Designing a nanobody against a Flavobacteriia UPF0102 protein

The target is UPF0102 protein DCR42_03315 from Flavobacteriia: MAEHNLFGKEAEAKAKAYLLNKGYALLEQNYRAGRAEVDLLMQKKEKLICIEVKARSTDFFGTPQQFISSKKIKLLVEAVNHYLEENQMDLEVRFDVIAITIQGQNWKLKHLKNAFYAWE

The starting binder is a 123-residue nanobody: QVQLVESGGGLVQAGGSLRLSCAASGRTSRIDTMGWFRQAPGKERESVAAISSDGGSTHYADSVKGRFTISRDNSKNTVYLQMNSLKPEDTAVYYCAASIFLALGNEAFYLYWGQGTQVTVSS

The site on the target combines a helical stretch from Ser70 to Glu85, a strand from Glu92 to Phe95, and loops at Gln88 to Asp90 and Asn114 to Glu120. It offers both hydrophobic and acidic side chains, which the binder approaches with its CDR1 and CDR3 loops. Residues are numbered sequentially along each chain, not by an antibody scheme.

All structures and binding effects here are computed, not measured in experiments. Each trial changes the template, meaning the best design so far.

Trial 1. What would you expect Arg27Gly, in CDR1, to do to the strength of binding? Prediction: probably weaken it. Arg27 forms a salt bridge with target Glu85, and with glycine the binder cannot be placed reliably. Glycine removes the whole side chain and frees the backbone, so the cost may come from a floppier loop rather than simply the missing bridge.

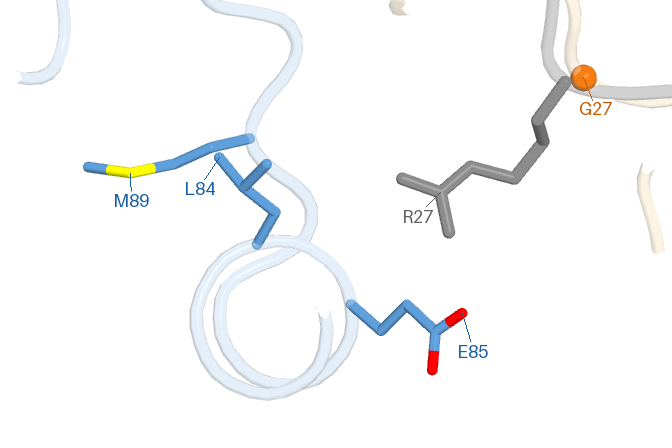
Arg27Gly near target Leu84, Glu85 and Met89, with the old side chain gray, the new one orange and target residues blue. Dashes in these pictures mark polar contacts in a single prediction; a bond that most other predictions lack is treated as absent in the text.

Trial 2. What happens to binding when CDR3 carries Phe101Tyr? Prediction: binding probably deteriorates. Phe101 lies against target Val77, Val93, Arg94 and Phe95, whereas the tyrosine variant finds no dependable position. This largely hydrophobic patch may have neither room nor a partner for the added hydroxyl.

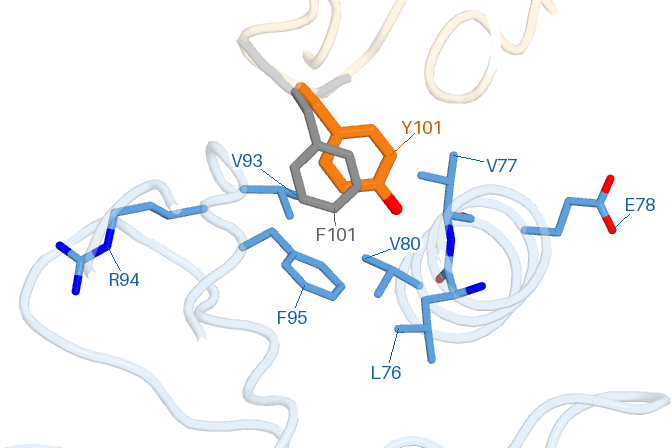
Phe101Tyr laid onto the earlier design's pose, with target Leu76, Val77, Glu78, Val80, Val93, Arg94 and Phe95.

Trial 3. Is Phe109Tyr, also in CDR3, affinity-enhancing, affinity-reducing or affinity-neutral? Prediction: affinity-reducing. Phe109 rests on target Ile73, Val77 and Phe116, and with tyrosine the modelled complex becomes uncertain. A polar tip is plausibly unwelcome among these greasy side chains.

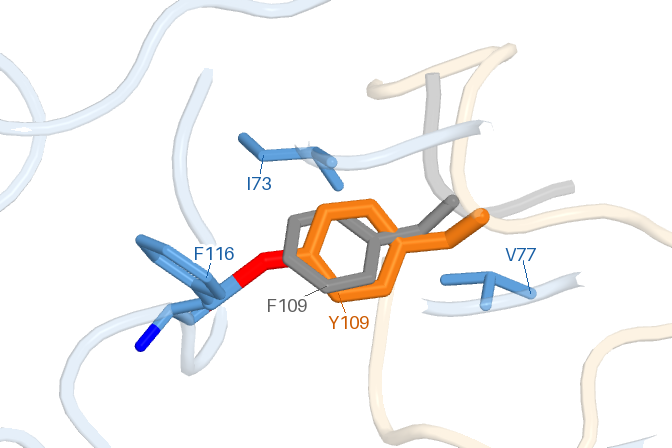
Phe109Tyr with target Ile73, Val77 and Phe116.

Trial 4. Does Asp32Arg, in CDR1, give tighter, looser or the same binding? Prediction: tighter. Asp32 has no lasting contact with the target, but arginine reaches target Glu92, lying along it and forming a salt bridge. Replacing a negative charge with a long, positive side chain probably suits this acidic spot. Asp32Arg joins the template.

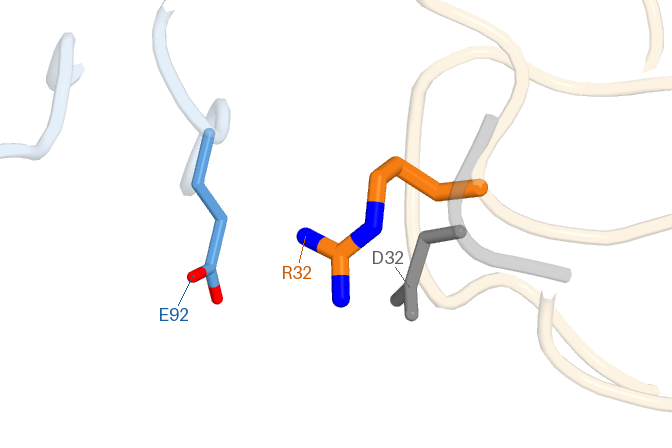
Asp32Arg with target Glu92.

Trial 5. Would you expect Phe101Ile to help the binder engage the target? Prediction: no, it should hinder engagement. Isoleucine keeps the contacts with target Val93 and Phe95 but loses Arg94. The binder shifts, and its Arg32 no longer lies along target Glu92. Hydrophobicity alone seems insufficient without the reach of the flat ring, so the template keeps Phe101.

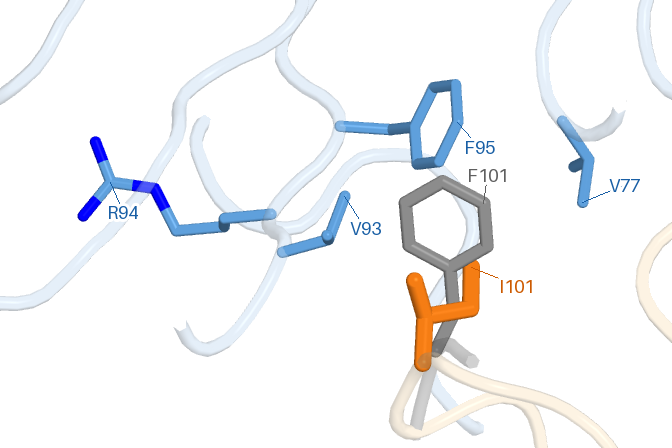
Phe101Ile with target Val77, Val93, Arg94 and Phe95.

Trial 6. What, if anything, would Arg27Lys do to the strength of binding? Prediction: probably little or nothing. Lysine does not hold on to target Glu85, and binder Arg32 also loses its salt bridge to target Glu92. The contacts do not explain why this costs so little, but the result suggests that the bridge at position 27 is dispensable. Arg27 stays.

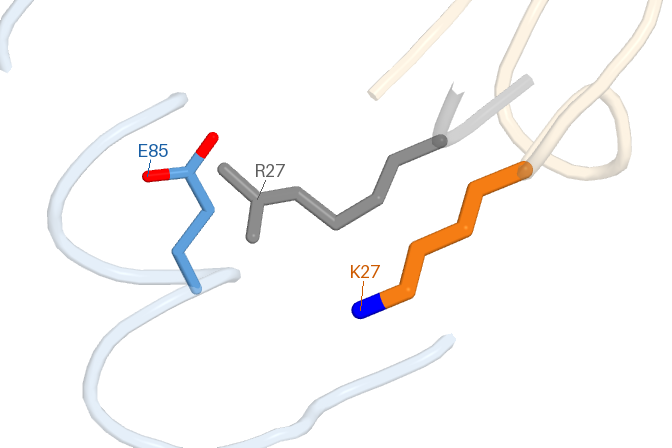
Arg27Lys with target Glu85.

Trial 7. How does binding respond when CDR3 carries Ile100Leu? Prediction: it probably deteriorates sharply. Ile100 only grazes target Val77, Val80, Asn81, Leu84 and Val93, yet leucine leaves the binder without a convincing placement. Such light contacts hardly explain so large an effect. The two residues are equal in size but branch differently, so shape may matter to the fit or to the loop's conformation.

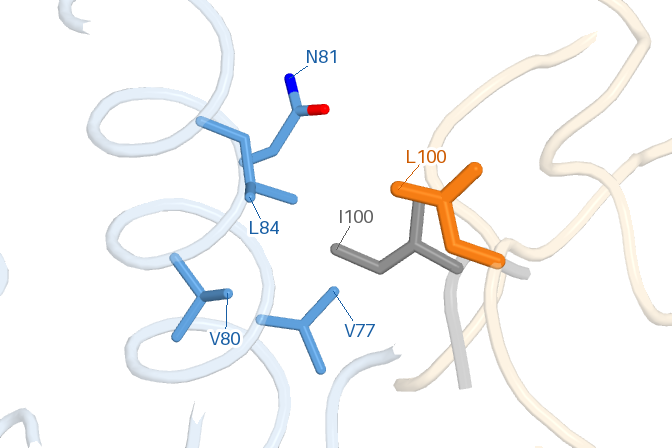
Ile100Leu with target Val77, Val80, Asn81 and Leu84.

Trial 8. How would you categorise the effect of Leu102Trp, in CDR3, on affinity? Prediction: roughly affinity-neutral. Tryptophan leans on target Tyr117 as leucine does, while binder Leu104 loses touch with that residue. The larger ring finds no new partner and seems to buy nothing, so it is not carried forward.

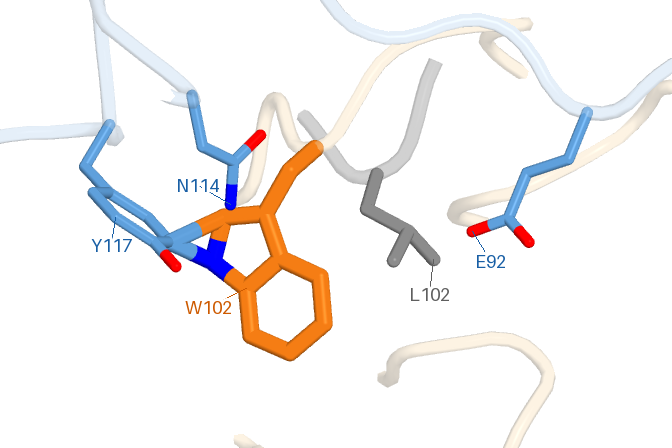
Leu102Trp with target Glu92, Asn114 and Tyr117.

Trial 9. What is your verdict on Ala108Leu, in CDR3: tighter, looser or the same? Prediction: looser. Ala108 sits against target Ser70 and Ile73; leucine keeps only Ser70, and the binder moves. Binder Leu104 trades target Tyr117 for Trp119, binder Phe109 gains target Tyr117, and binder Tyr112 hydrogen-bonds to target Glu85. However, binder Arg32 loses its hold on target Glu92 entirely. Leucine may be too bulky to sit so close to the helix, and Ala108 stays.

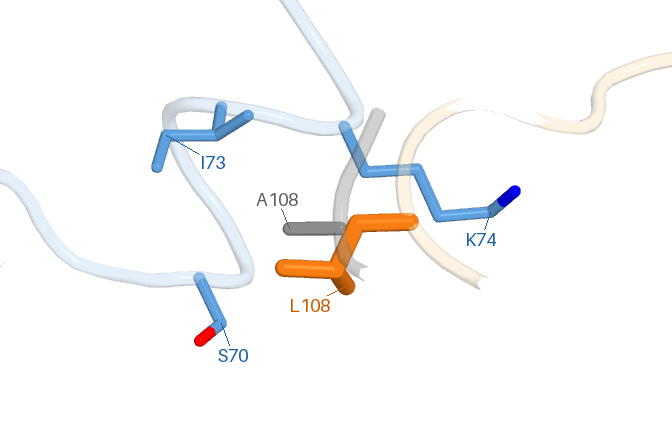
Ala108Leu with target Ser70, Ile73 and Lys74.

Trial 10. Should Phe101Val help the binder engage the target? Prediction: no, it should hinder engagement. Like isoleucine, valine touches target Val93 and Phe95 but not Arg94. The salt bridge from binder Arg32 to target Glu92 also disappears. Again, a smaller, branched side chain seems unable to replace the ring.

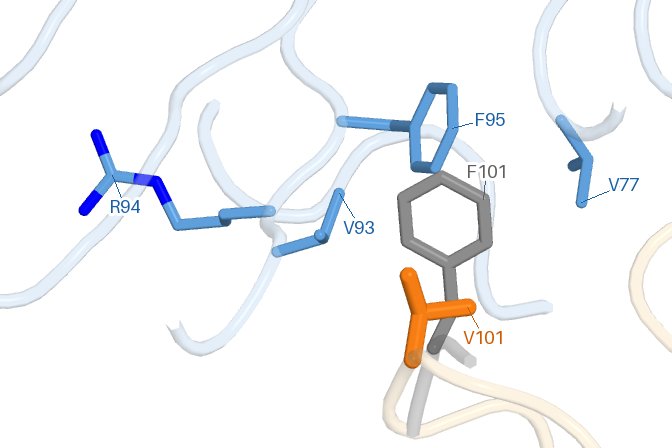
Phe101Val with target Val77, Val93, Arg94 and Phe95.

Trial 11. What do you expect Leu102Pro to do to binding strength? Prediction: probably strengthen it. Proline retains the contact with target Tyr117. Binder Leu104 moves from that tyrosine to target Trp119, which binder His59 now touches too. Since leucine, tryptophan and proline all reach the tyrosine, the gain may come from proline restraining CDR3 in a useful shape. Leu102Pro joins Asp32Arg in the template.

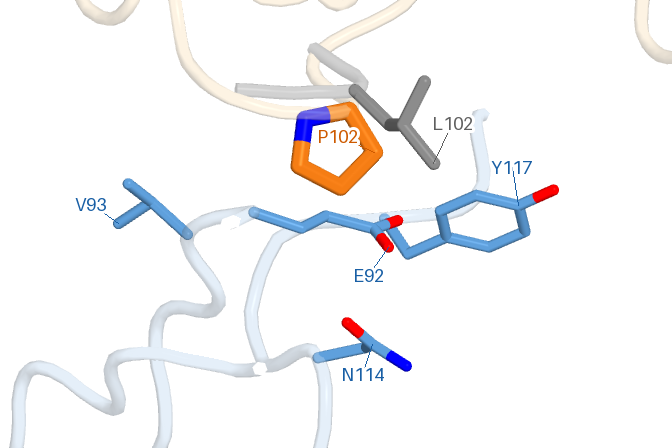
Leu102Pro with target Glu92, Val93, Asn114 and Tyr117.

Trial 12. What happens to binding when the binder carries Ile100Thr? Prediction: it probably deteriorates sharply. In this template Ile100 nestles against target Val80 and Asn81, and threonine yields no trustworthy arrangement of the complex. Threonine branches like isoleucine but is smaller and polar. Taken with the leucine result, this suggests that the position needs both isoleucine's shape and its hydrophobic bulk.

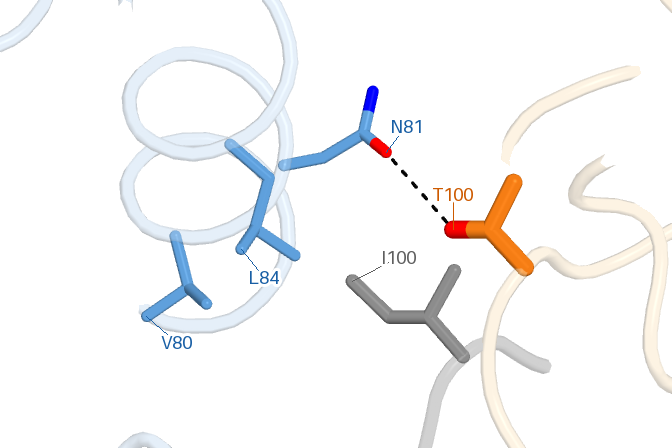
Ile100Thr with target Val80, Asn81 and Leu84.

Trial 13. Does Phe109Ala enhance affinity, reduce it or leave it alone? Prediction: it is about affinity-neutral. Alanine keeps target Phe116 but gives up Ile73, Val77 and Phe95. Meanwhile binder Phe101, Leu104 and Asn106 gain contacts with target Phe116, Tyr117 and Trp119, respectively, and binder His59 and Leu104 leave target Trp119. This rearrangement may make up for the missing ring. Position 109 seems to tolerate shrinking better than an added hydroxyl, though those trials use different templates. Phe109 stays.

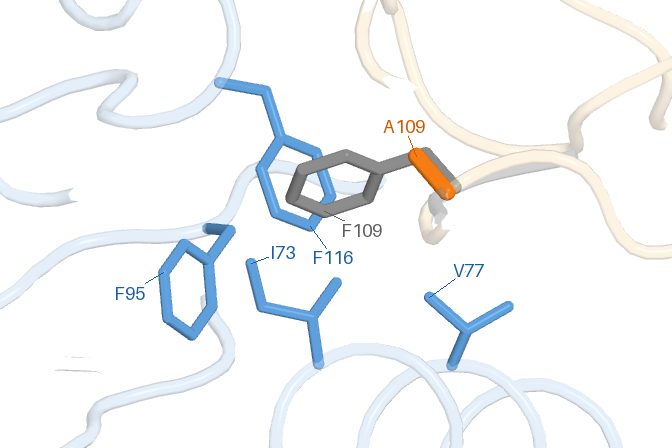
Phe109Ala with target Ile73, Val77, Phe95 and Phe116.

Trial 14. Is binding tighter, looser or the same with Phe101Lys? Prediction: much looser. Phe101 here contacts target Val77, Val80, Val93, Arg94 and Phe95, and the lysine variant cannot be positioned with any certainty. Lysine removes the ring and would put a positive charge on a hydrophobic patch beside an arginine, which is probably costly.

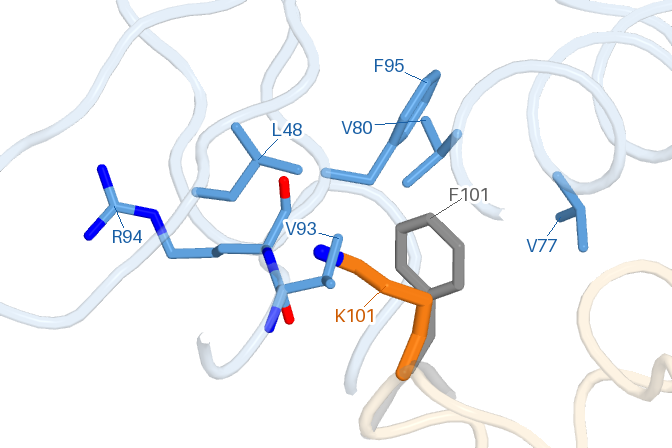
Phe101Lys laid onto the earlier design's pose, with target Leu48, Val77, Val80, Val93, Arg94 and Phe95.

Trial 15. Would you expect Ser53Trp, in CDR2, to help the binder engage the target? Prediction: yes, it should help greatly. Neither serine nor tryptophan makes steady contact with the target, so the effect appears indirect. Binder Leu104 and Gly105 gain backbone-to-backbone hydrogen bonds with target Tyr117, and binder Ile100 reaches target Val93, while binder His59 and Leu104 let go of target Trp119. Tryptophan may brace CDR3 from within the nanobody, although the contacts do not establish this. Ser53Trp joins the template.

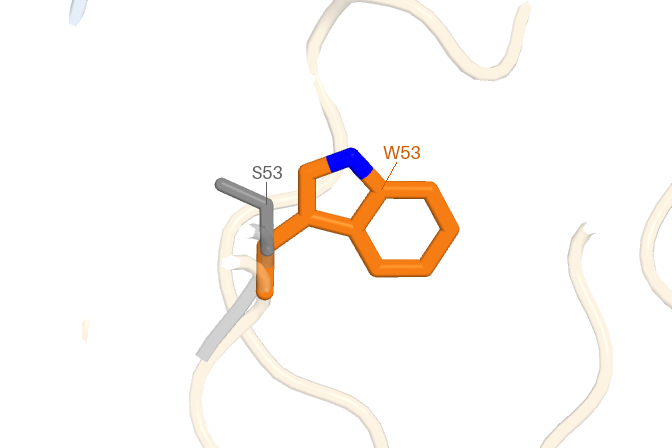
Ser53Trp, with no target residue close enough to be drawn.

The best design overall carries Asp32Arg, Ser53Trp and Leu102Pro. It is predicted to bind far better than the start, with a confidently modelled interface: QVQLVESGGGLVQAGGSLRLSCAASGRTSRIRTMGWFRQAPGKERESVAAISWDGGSTHYADSVKGRFTISRDNSKNTVYLQMNSLKPEDTAVYYCAASIFPALGNEAFYLYWGQGTQVTVSS

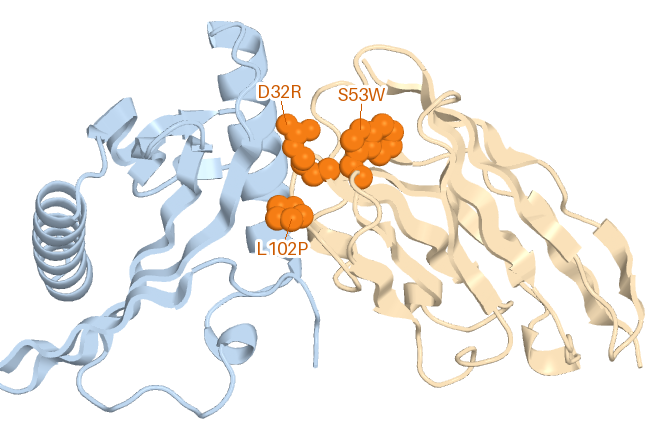
The whole final complex, with the target pale blue, the binder pale orange and side chains that differ from the start as orange spheres.

What does this target want from a binder? The predictions favor a hydrophobic CDR3 core, with Ile100 against target Asn81 and Val93, and Phe101 spanning target Val77, Val80 and the strand from Val93 to Phe95. Beside it, they favor proline at binder position 102, with the backbone of binder residues 104 to 106 hydrogen-bonded to target Tyr117. Tryptophan at binder position 53 seems to support this arrangement indirectly.

At the acidic edge, the predictions favor arginine at binder position 32, facing target Glu92. Binder Arg27 and Arg30 also pair with target Glu85, and Arg30 with Asp90, though position 27 accepts lysine and position 30 is untested. Along the helix, they favor a small residue at binder position 108 and a nonpolar one, phenylalanine or alanine, at 109.

The changes to avoid, on these predictions, are glycine at binder position 27, leucine or threonine at 100, tyrosine, isoleucine, valine or especially lysine at 101, leucine at 108 and tyrosine at 109.